# Side-chain swaps in an antibody Fv against ketohydroxyglutarate aldolase

Target, ketohydroxyglutarate aldolase from Actinokineospora: MSEDPVERVLVVLADSGLARLPEVVAGLEAAGLRVDEVLDSVGVISGAVAVDAVSALAEVDGVEAIEPITTFQLPEPGSDVQ

Starting Fv, numbered sequentially along each chain: VH: EVQLVESGGGLIQPGGSLRLSCAASGLTKGFYIMSWVRQAPGKGLEWVSVIYGERRTNYADSVKGRFTISRDNSKNTLYLQMNSLRAEDTAVYYCARLIIAFDSWGQGTLVTVSS VL: DIQMTQSPSSLSASVGDRVTITCQASQDISSNLNWYQQKPGKAPKLLIYDASTLATGVPSRFSGSGSGTDFTFTISSLQPEDIATYYCQQYKDLPLTFGQGTRLEIK

Folding the sequences together gives this model.
């Protein structure tokens, strides 16, 4: 359970989602998002989610898209993997 | 690794139009949030516009109504249509990934607006 | 719009010196503040995000701190390759805004 792969994401809000932020946040949390920030002026929510649950986030009412944040991940030194 | 390459810059007279392109490669998934950021010669950085997914966009007031950000997902290409160009639009234009931190940047393309 | 006031505008220091650059926001931006390095003729490079978190691959001599309106960027021991202009940038609100930049030179 605690070892499930986790991905940091930006949740892109649709216009309808911006009008209903508390409901969208609740839906995202129910779908497994750990919410880090709600940036309502910028129109995104940042958070982390199990990789297997990313598609469920995209189905939440008021969500337009899910954008992975991969900047914080590096291959290990000398690694051929990734 | 994401690579971004801008093109379409050049010399244009005031009132003219120009379309910039940003070709993206190295994407594994998602590529929904893209921005344009510009830098006038010898000056600082100025955010210009962002596109979220297919249609949602925002613009800096200085370009609103004159510039249009768009994308073609079949070509992984971002565009900036610039109309009614002014001398103060002279800058290197960068495309950049995301909005909460610009974590990938192209090399830039120079737009010079001069009579 | 949120104004970002960066100080100093230029700075000259010796290799090995501790360098400090400050950035002040015109209103509370929490920790929604990034720092970029831009070398001459190059695109900016993200160094620090969320005020204090190093981006991947950034040397540990770079650090950031602060929250609210007052932020500090520090190079603990200046190296020759750190010659650049440094920018802060807030992402709390649209339009996204940058400080005017600090040009850092080696004396």
């Amino acid at each position: 359970m605690s070892e499930d792969p986790v991905e940091r994401v930006l949740v892109v809000l649709a216009d309808s989602g911006l009008a209903r932020l508390p409901e969208v946040v609740a839906g995202l949390e129910a779908a497994g998002l750990r919410v880090d920030e709600v940036l309502d002026s910028v129109g995104v929510i940042s958070g982390a989610v199990a990789v297997d649950a990313v598609s469920a986030l995209a189905e939440v009412d008021g969500v337009e898209a899910i954008e992975p944040i991969t900047t914080f991940q590096l291959p290990e030194p000398g690694s051929d993997v990734q | 690794e994401v690579q971004l390459v801008e093109s379409g810059g050049g010399l244009i007279q005031p009132g003219g139009s120009l379309r910039l392109s940003c070709a993206a490669s190295g994407l594994t998934k998602g590529f929904y949030i893209m921005s344009w950021v510009r830098q006038a010669p010898g000056k600082g950085l100025e955010w210009v516009s962002v596109i979220y997914g297919e249609r949602r966009t925002n613009y800096a007031d200085s370009v609103k109504g004159r510039f249009t950000i768009s994308r073609d997902n079949s070509k992984n290409t971002l565009y900036l249509q610039m109309n009614s160009l002014r001398a103060e639009d002279t800058a290197v234009y960068y495309c950049a990934r995301l909005i909460i931190a610009f974590d990938s940047w192209g090399q830039g393309t120079l737009v010079t607006v001069s009579s | 719009d949120i104004q970002m006031t960066q100080s100093p505008s230029s700075l000259s220091a010796s290799v090995g010196d501790r360098v400090t650059i400050t950035c002040q926001a015109s209103q509370d931006i929490s920790s929604n503040l990034n720092w970029y390095q831009q070398k001459p003729g190059k695109a900016p490079k993200l160094l620090i995000y969320d005020a204090s978190t190093l981006a991947t691959g950034v040397p540990s001599r770079f650090s950031g701190s602060g929250s609210g309106t007052d932020f500090t960027f520090t190079i603990s021991s200046l190296q020759p390759e750190d010659i650049a202009t440094y920018y802060c940038q807030q992402y709390k609100d649209l339009p996204l805004t940058f400080g005017q930049g600090t040009r850092l030179e080696i004396k």

Every structure and binding effect described here was predicted by computation, not measured.

## Light-chain Y49F

Relative to the starting design, light-chain Y49F seemed to leave predicted complex formation unaffected. Both rings packed against target F72, suggesting that this framework position could spare its hydroxyl. The swap was not kept.

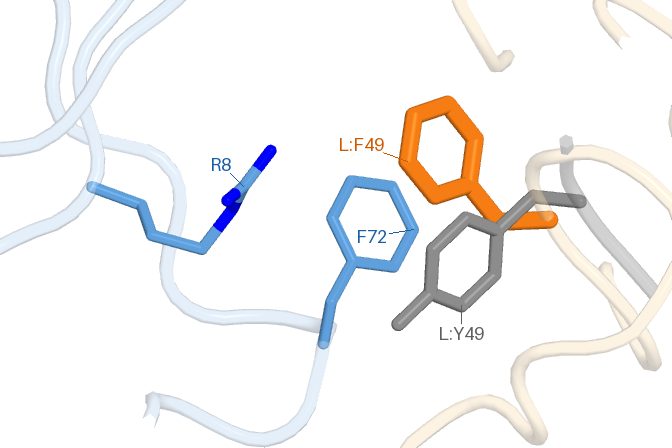
Light-chain Y49F with target R8 and F72, showing the old side chain in gray, the new in orange and target residues in blue. Throughout, dashed lines are the polar contacts of just the one model drawn; some don't hold up in repeat predictions, and the text doesn't count them.

## Heavy-chain Y32A, Y52V and D103L

Introducing heavy-chain Y32A, Y52V and D103L lowered predicted binding. In CDR-H1, A32 still met target E67 but lost the tyrosine's packing on A65 and I66. In CDR-H2, Y52 had covered target V12 and V44 and hydrogen-bonded to the V42 backbone, whereas valine only grazed them. L103 in CDR-H3 exchanged a hydrogen bond to target T71 for packing on F72. The pose moved, and the loss could not be assigned to one swap.

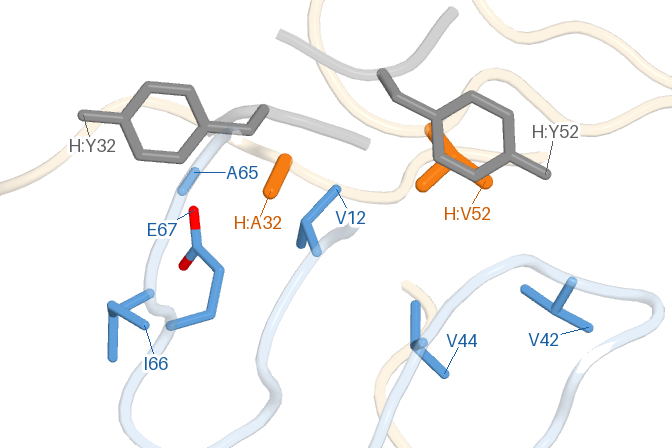
Heavy-chain Y52V and Y32A with target V12, V42, V44 and A65 to E67.

## Heavy-chain Y52D and D103E, light-chain Y49H

Heavy-chain Y52D and D103E with light-chain Y49H greatly weakened predicted binding. No reliable pose emerged. The original residues had touched the target's valine patch, T71 and F72, respectively. Placing aspartate against valines would be costly, though that swap was not tested alone.

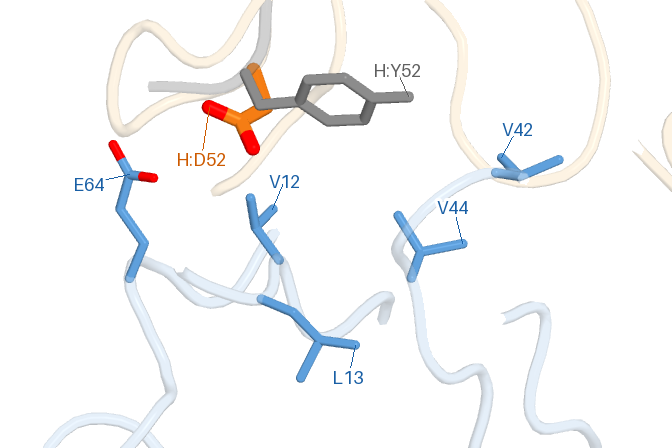
Heavy-chain Y52D, laid onto the earlier pose, with target V12, L13, V42, V44 and E64.

## Heavy-chain I100L, light-chain K92L and L94V

Relative to the running best, heavy-chain I100L with light-chain K92L and L94V seemed to disfavor the modelled complex. Heavy-chain L100 kept target L10 and also reached I69. In CDR-L3, position 92 remained peripheral, while the shorter V94 gave up most of its packing on target V42. That gap may have contributed, but the pose also shifted.

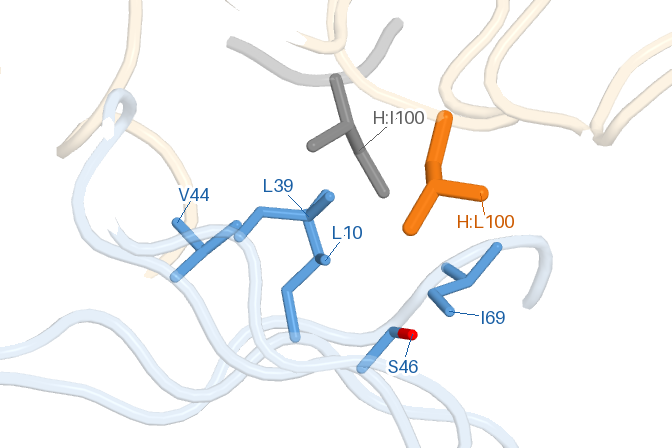
Heavy-chain I100L with target L10, L39, V44, S46 and I69.

## Heavy-chain R56H

Introducing heavy-chain R56H sharply lowered predicted binding. This CDR-H2 arginine had hydrogen-bonded to the backbone of target L13, V42 and G43 and packed against L18 and G43. Histidine engaged target D15 instead, in an altered pose. Arginine can offer hydrogen bonds to several carbonyls at once, and histidine probably lacked both the reach and the donors to replace it.

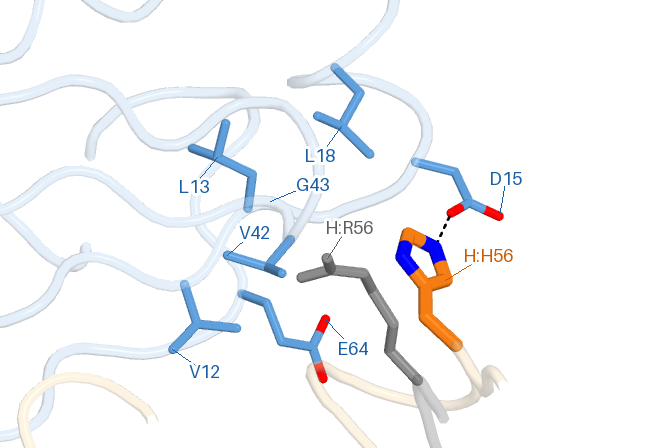
Heavy-chain R56H with target L13, D15, L18, V42 and G43.

## Heavy-chain Y32F and I100G, light-chain N32W and Y49R

The predicted consequence of heavy-chain Y32F and I100G with light-chain N32W and Y49R was weakened binding. In CDR-L1, W32 kept a hydrogen bond to target E37 and added packing on E37, L39 and S46, while light-chain R49 still lay against target F72. However, the pose changed, heavy-chain F32 merely brushed target E67, and heavy-chain G100 had no side chain to cover target L10. These losses apparently outweighed the gains.

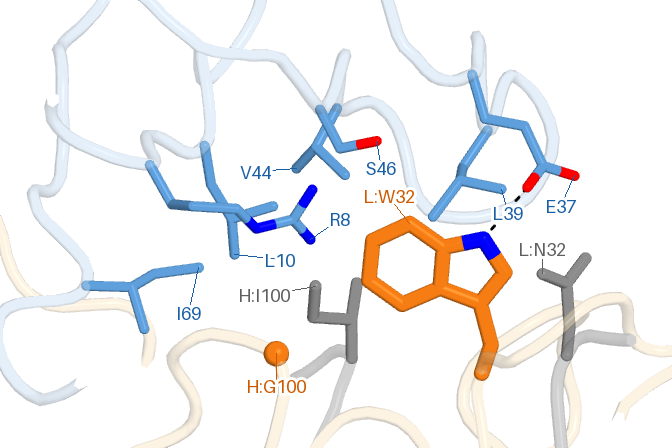
Light-chain N32W and heavy-chain I100G with target L10, E37, L39 and S46.

## Light-chain N32D

Against the running best, light-chain N32D seemed to leave predicted complex formation unchanged. A hydrogen bond to target E37 gave way to two neighboring negative charges. In the adjusted pose, light-chain K92 formed a salt bridge with E37, perhaps offsetting the repulsion. The starting design remained the running best.

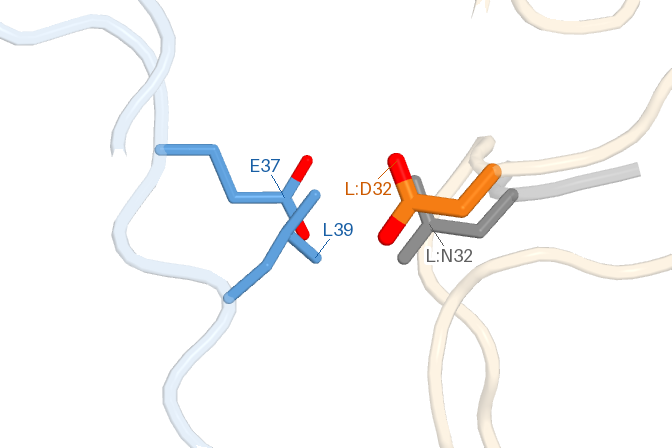
Light-chain N32D with target E37 and L39.

## Heavy-chain G53Q, E54G, I99N and I100L

Introducing heavy-chain G53Q, E54G, I99N and I100L raised predicted binding, and this design became the running best. In CDR-H2, Q53 gained a backbone hydrogen bond to target E64. G54 retained its own while shedding a negative charge near that glutamate. In CDR-H3, N99 traded packing on target V42 for hydrogen bonds to E67 and the P68 backbone, and L100 extended from target L10 to I69.

The pose shifted, costing CDR-H1 its backbone bonds to target E67 but giving heavy-chain R56 a salt bridge with target D15. The credit belonged to the set, especially as I100L had already appeared in a less favored design.

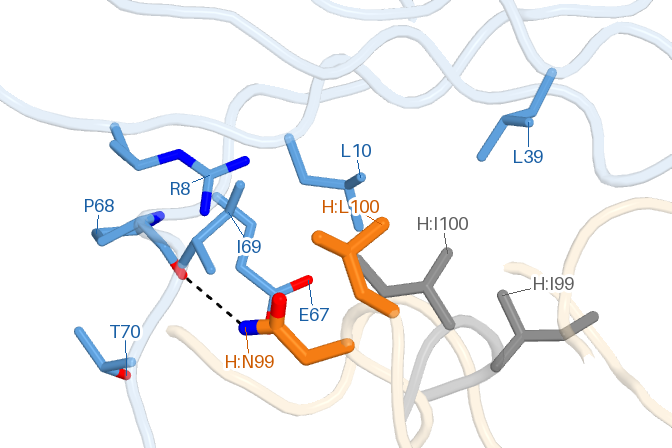
Heavy-chain I100L and I99N with target L10 and E67 to T70, the old binder laid onto the new pose.

## Heavy-chain R56K and S104M, light-chain L96I

Heavy-chain R56K and S104M with light-chain L96I severely weakened predicted binding. Lysine preserved the charge and the packing on target L18, yet lost the L13 backbone bond and D15 salt bridge. The other two positions went from marginal contact to nothing steady. Together with the histidine result, this suggested that arginine's geometry mattered beyond its charge.

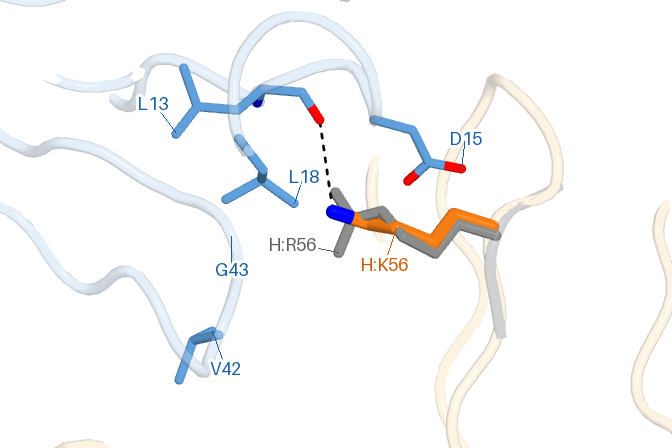
Heavy-chain R56K with target L13, D15, L18, V42 and G43.

## Heavy-chain G54K, R56Y and R97N, light-chain K92W

Relative to the running best, heavy-chain G54K, R56Y and R97N with light-chain K92W seemed to disfavor the modelled complex strongly. No dependable pose was found. G54 had bonded to target E64 through its backbone, while the other swaps removed the salt-bridge partners of target D15, E67 and E37. Losing heavy-chain R56 might alone have sufficed.

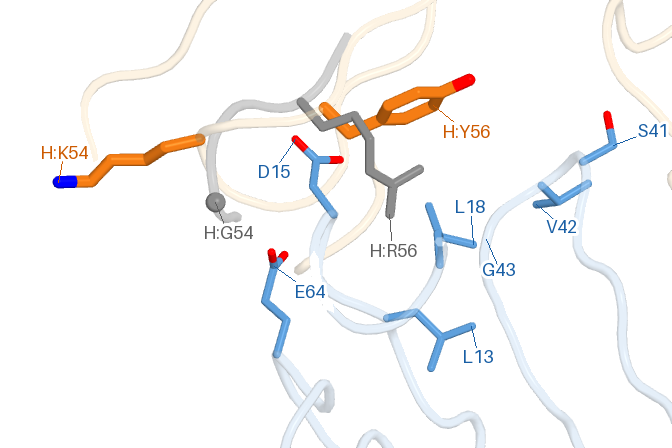
Heavy-chain R56Y and G54K, laid onto the earlier pose, with target L13, D15, L18, V42 and E64.

## Heavy-chain D103L

Introducing heavy-chain D103L left predicted binding intact. By now the aspartate only skimmed target T70 and T71, and leucine only skimmed T70, so there was apparently little to lose or gain. The swap was set aside.

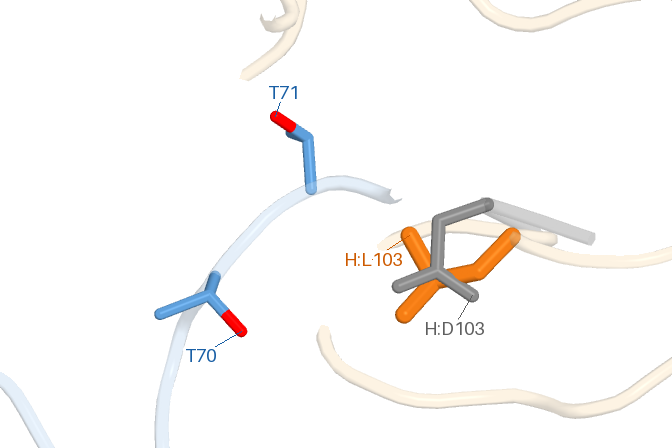
Heavy-chain D103L with target T70 and T71.

## Heavy-chain K29V

The predicted consequence of heavy-chain K29V was strengthened binding, and the swap was carried forward. Neither residue made steady target contact in this background, so any effect was probably indirect, perhaps through the shape of CDR-H1. Heavy-chain I33 regained its backbone bond to target E67, and heavy-chain Y52 and Q53 settled against target V12, although heavy-chain R97 lost its salt bridge.

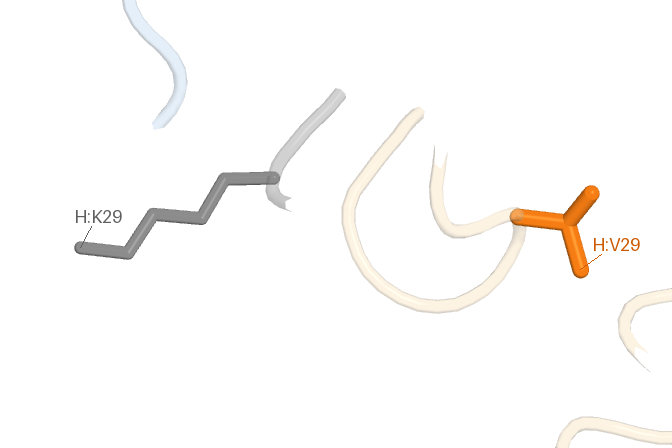
Heavy-chain K29V, the old binder laid onto the new pose, with no target residue close enough to draw.

## Light-chain L94S

Compared with the running best, light-chain L94S seemed to disfavor predicted complex formation. Serine kept the backbone hydrogen bond to target S41 but lost leucine's packing on S41 and V42. Heavy-chain R56 also lost its bond to the target V42 backbone. As the earlier valine had hinted, this position apparently needed a nonpolar side chain of sufficient length.

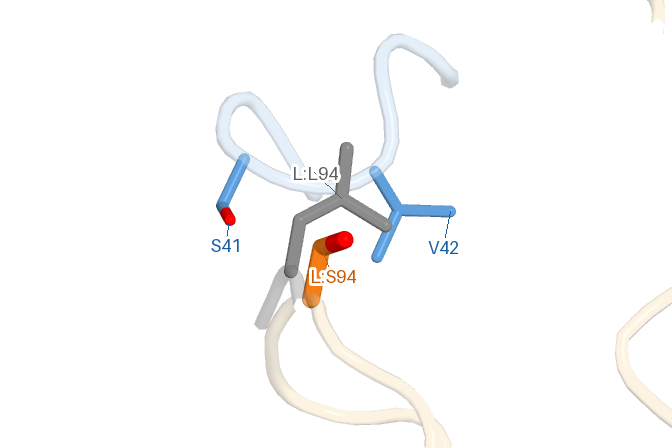
Light-chain L94S with target S41 and V42.

## Light-chain L96F

Introducing light-chain L96F left predicted binding essentially as it was. Leucine had made no stable contact, whereas the larger ring reached target V42. The added packing brought no clear benefit, for reasons the contacts did not reveal, and the swap was dropped.

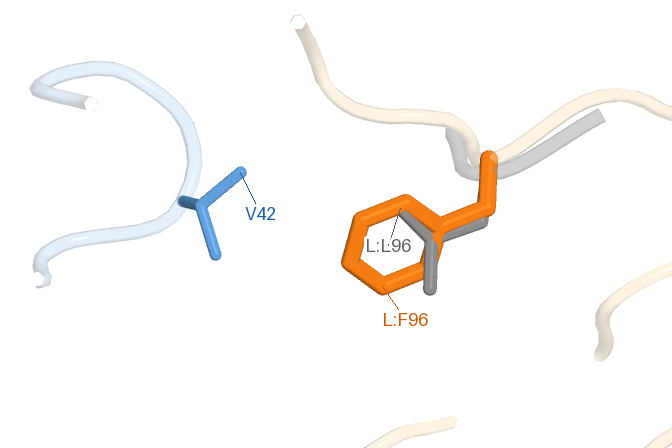
Light-chain L96F with target V42.

## Heavy-chain I33Y and R97T, light-chain Y49N and Y91F

Heavy-chain I33Y and R97T with light-chain Y49N and Y91F markedly weakened predicted binding. The complex could not be modelled with confidence. Beforehand, heavy-chain I33 had rested on target V12 and bonded to E67, while heavy-chain R97 hardly touched T70. Light-chain Y49 had bonded to the target T71 backbone, and light-chain Y91 had covered target L39. Crowding by tyrosine at position 33 was one possible cause among several.

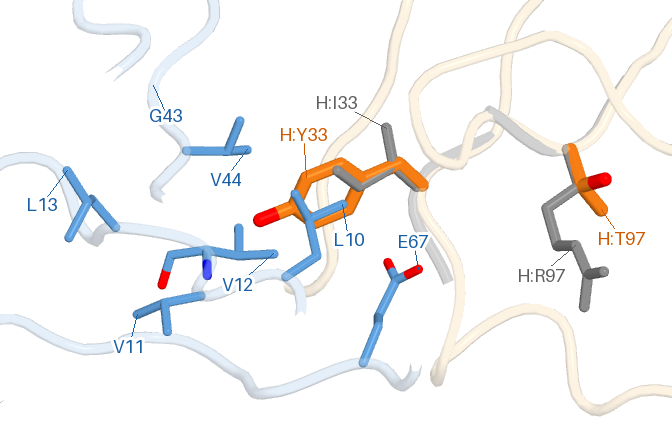
Heavy-chain I33Y and R97T, laid onto the earlier pose, with target L10, V12, V44 and E67.

## Heavy-chain Y32V and L98F, light-chain D93S

Relative to the running best, heavy-chain Y32V and L98F with light-chain D93S seemed to favor the modelled complex, and all three were kept. Heavy-chain V32 maintained packing on target E67, while heavy-chain F98 and light-chain S93 made only glancing contacts around target V42. Heavy-chain R97 recovered its salt bridge with target E67, but the D15 salt bridge and two hydrogen bonds were lost. The contacts did not clearly explain the gain.

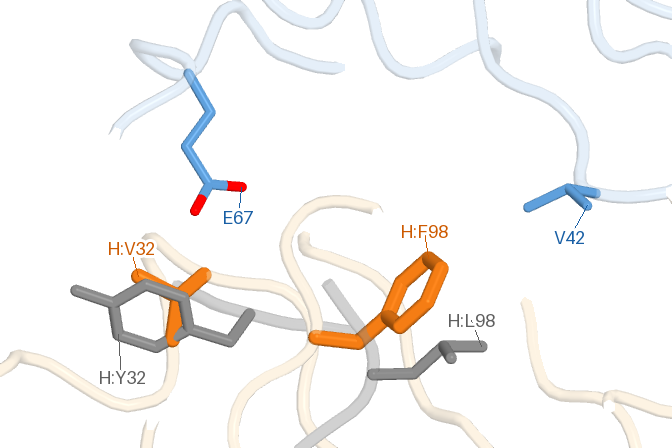
Heavy-chain Y32V and L98F with target V42 and E67.

## The resulting Fv

The best design overall combined heavy-chain K29V, Y32V, G53Q, E54G, L98F, I99N and I100L with light-chain D93S. Its interface was modelled with confidence, and its predicted binding far exceeded that of the start.

Final sequence: VH: EVQLVESGGGLIQPGGSLRLSCAASGLTVGFVIMSWVRQAPGKGLEWVSVIYQGRRTNYADSVKGRFTISRDNSKNTLYLQMNSLRAEDTAVYYCARFNLAFDSWGQGTLVTVSS VL: DIQMTQSPSSLSASVGDRVTITCQASQDISSNLNWYQQKPGKAPKLLIYDASTLATGVPSRFSGSGSGTDFTFTISSLQPEDIATYYCQQYKSLPLTFGQGTRLEIK

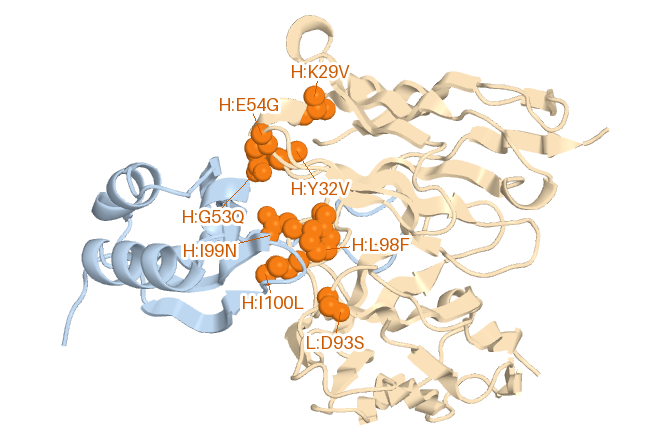
The final complex, with the target pale blue, the binder pale orange and side chains that differ from the start as orange spheres.

## What the target wants from a binder

Most clearly, the predictions favored arginine at heavy-chain 56, bonding to the backbone of target L13, V42 and G43. They also favored nonpolar cover for the target's hydrophobic residues: heavy-chain I33 and Y52 on V12, heavy-chain L100 on L10 and I69, light-chain Y91 on L39, and light-chain L94 on V42. Of these, only L94 was tested alone.

The favored design met the surrounding acids with hydrogen-bond donors and positive charges. Heavy-chain Q53, R97 and N99 engaged target E67, the heavy-chain G54 backbone engaged target E64, and light-chain N32 and K92 engaged target E37. Away from direct contact, valine was preferred to lysine at heavy-chain 29.

The predictions argued against replacing heavy-chain R56, even with another cation, and against shortening light-chain L94. Less certainly, they disfavored small or charged residues at heavy-chain 52, glycine at heavy-chain 100 and tyrosine at heavy-chain 33.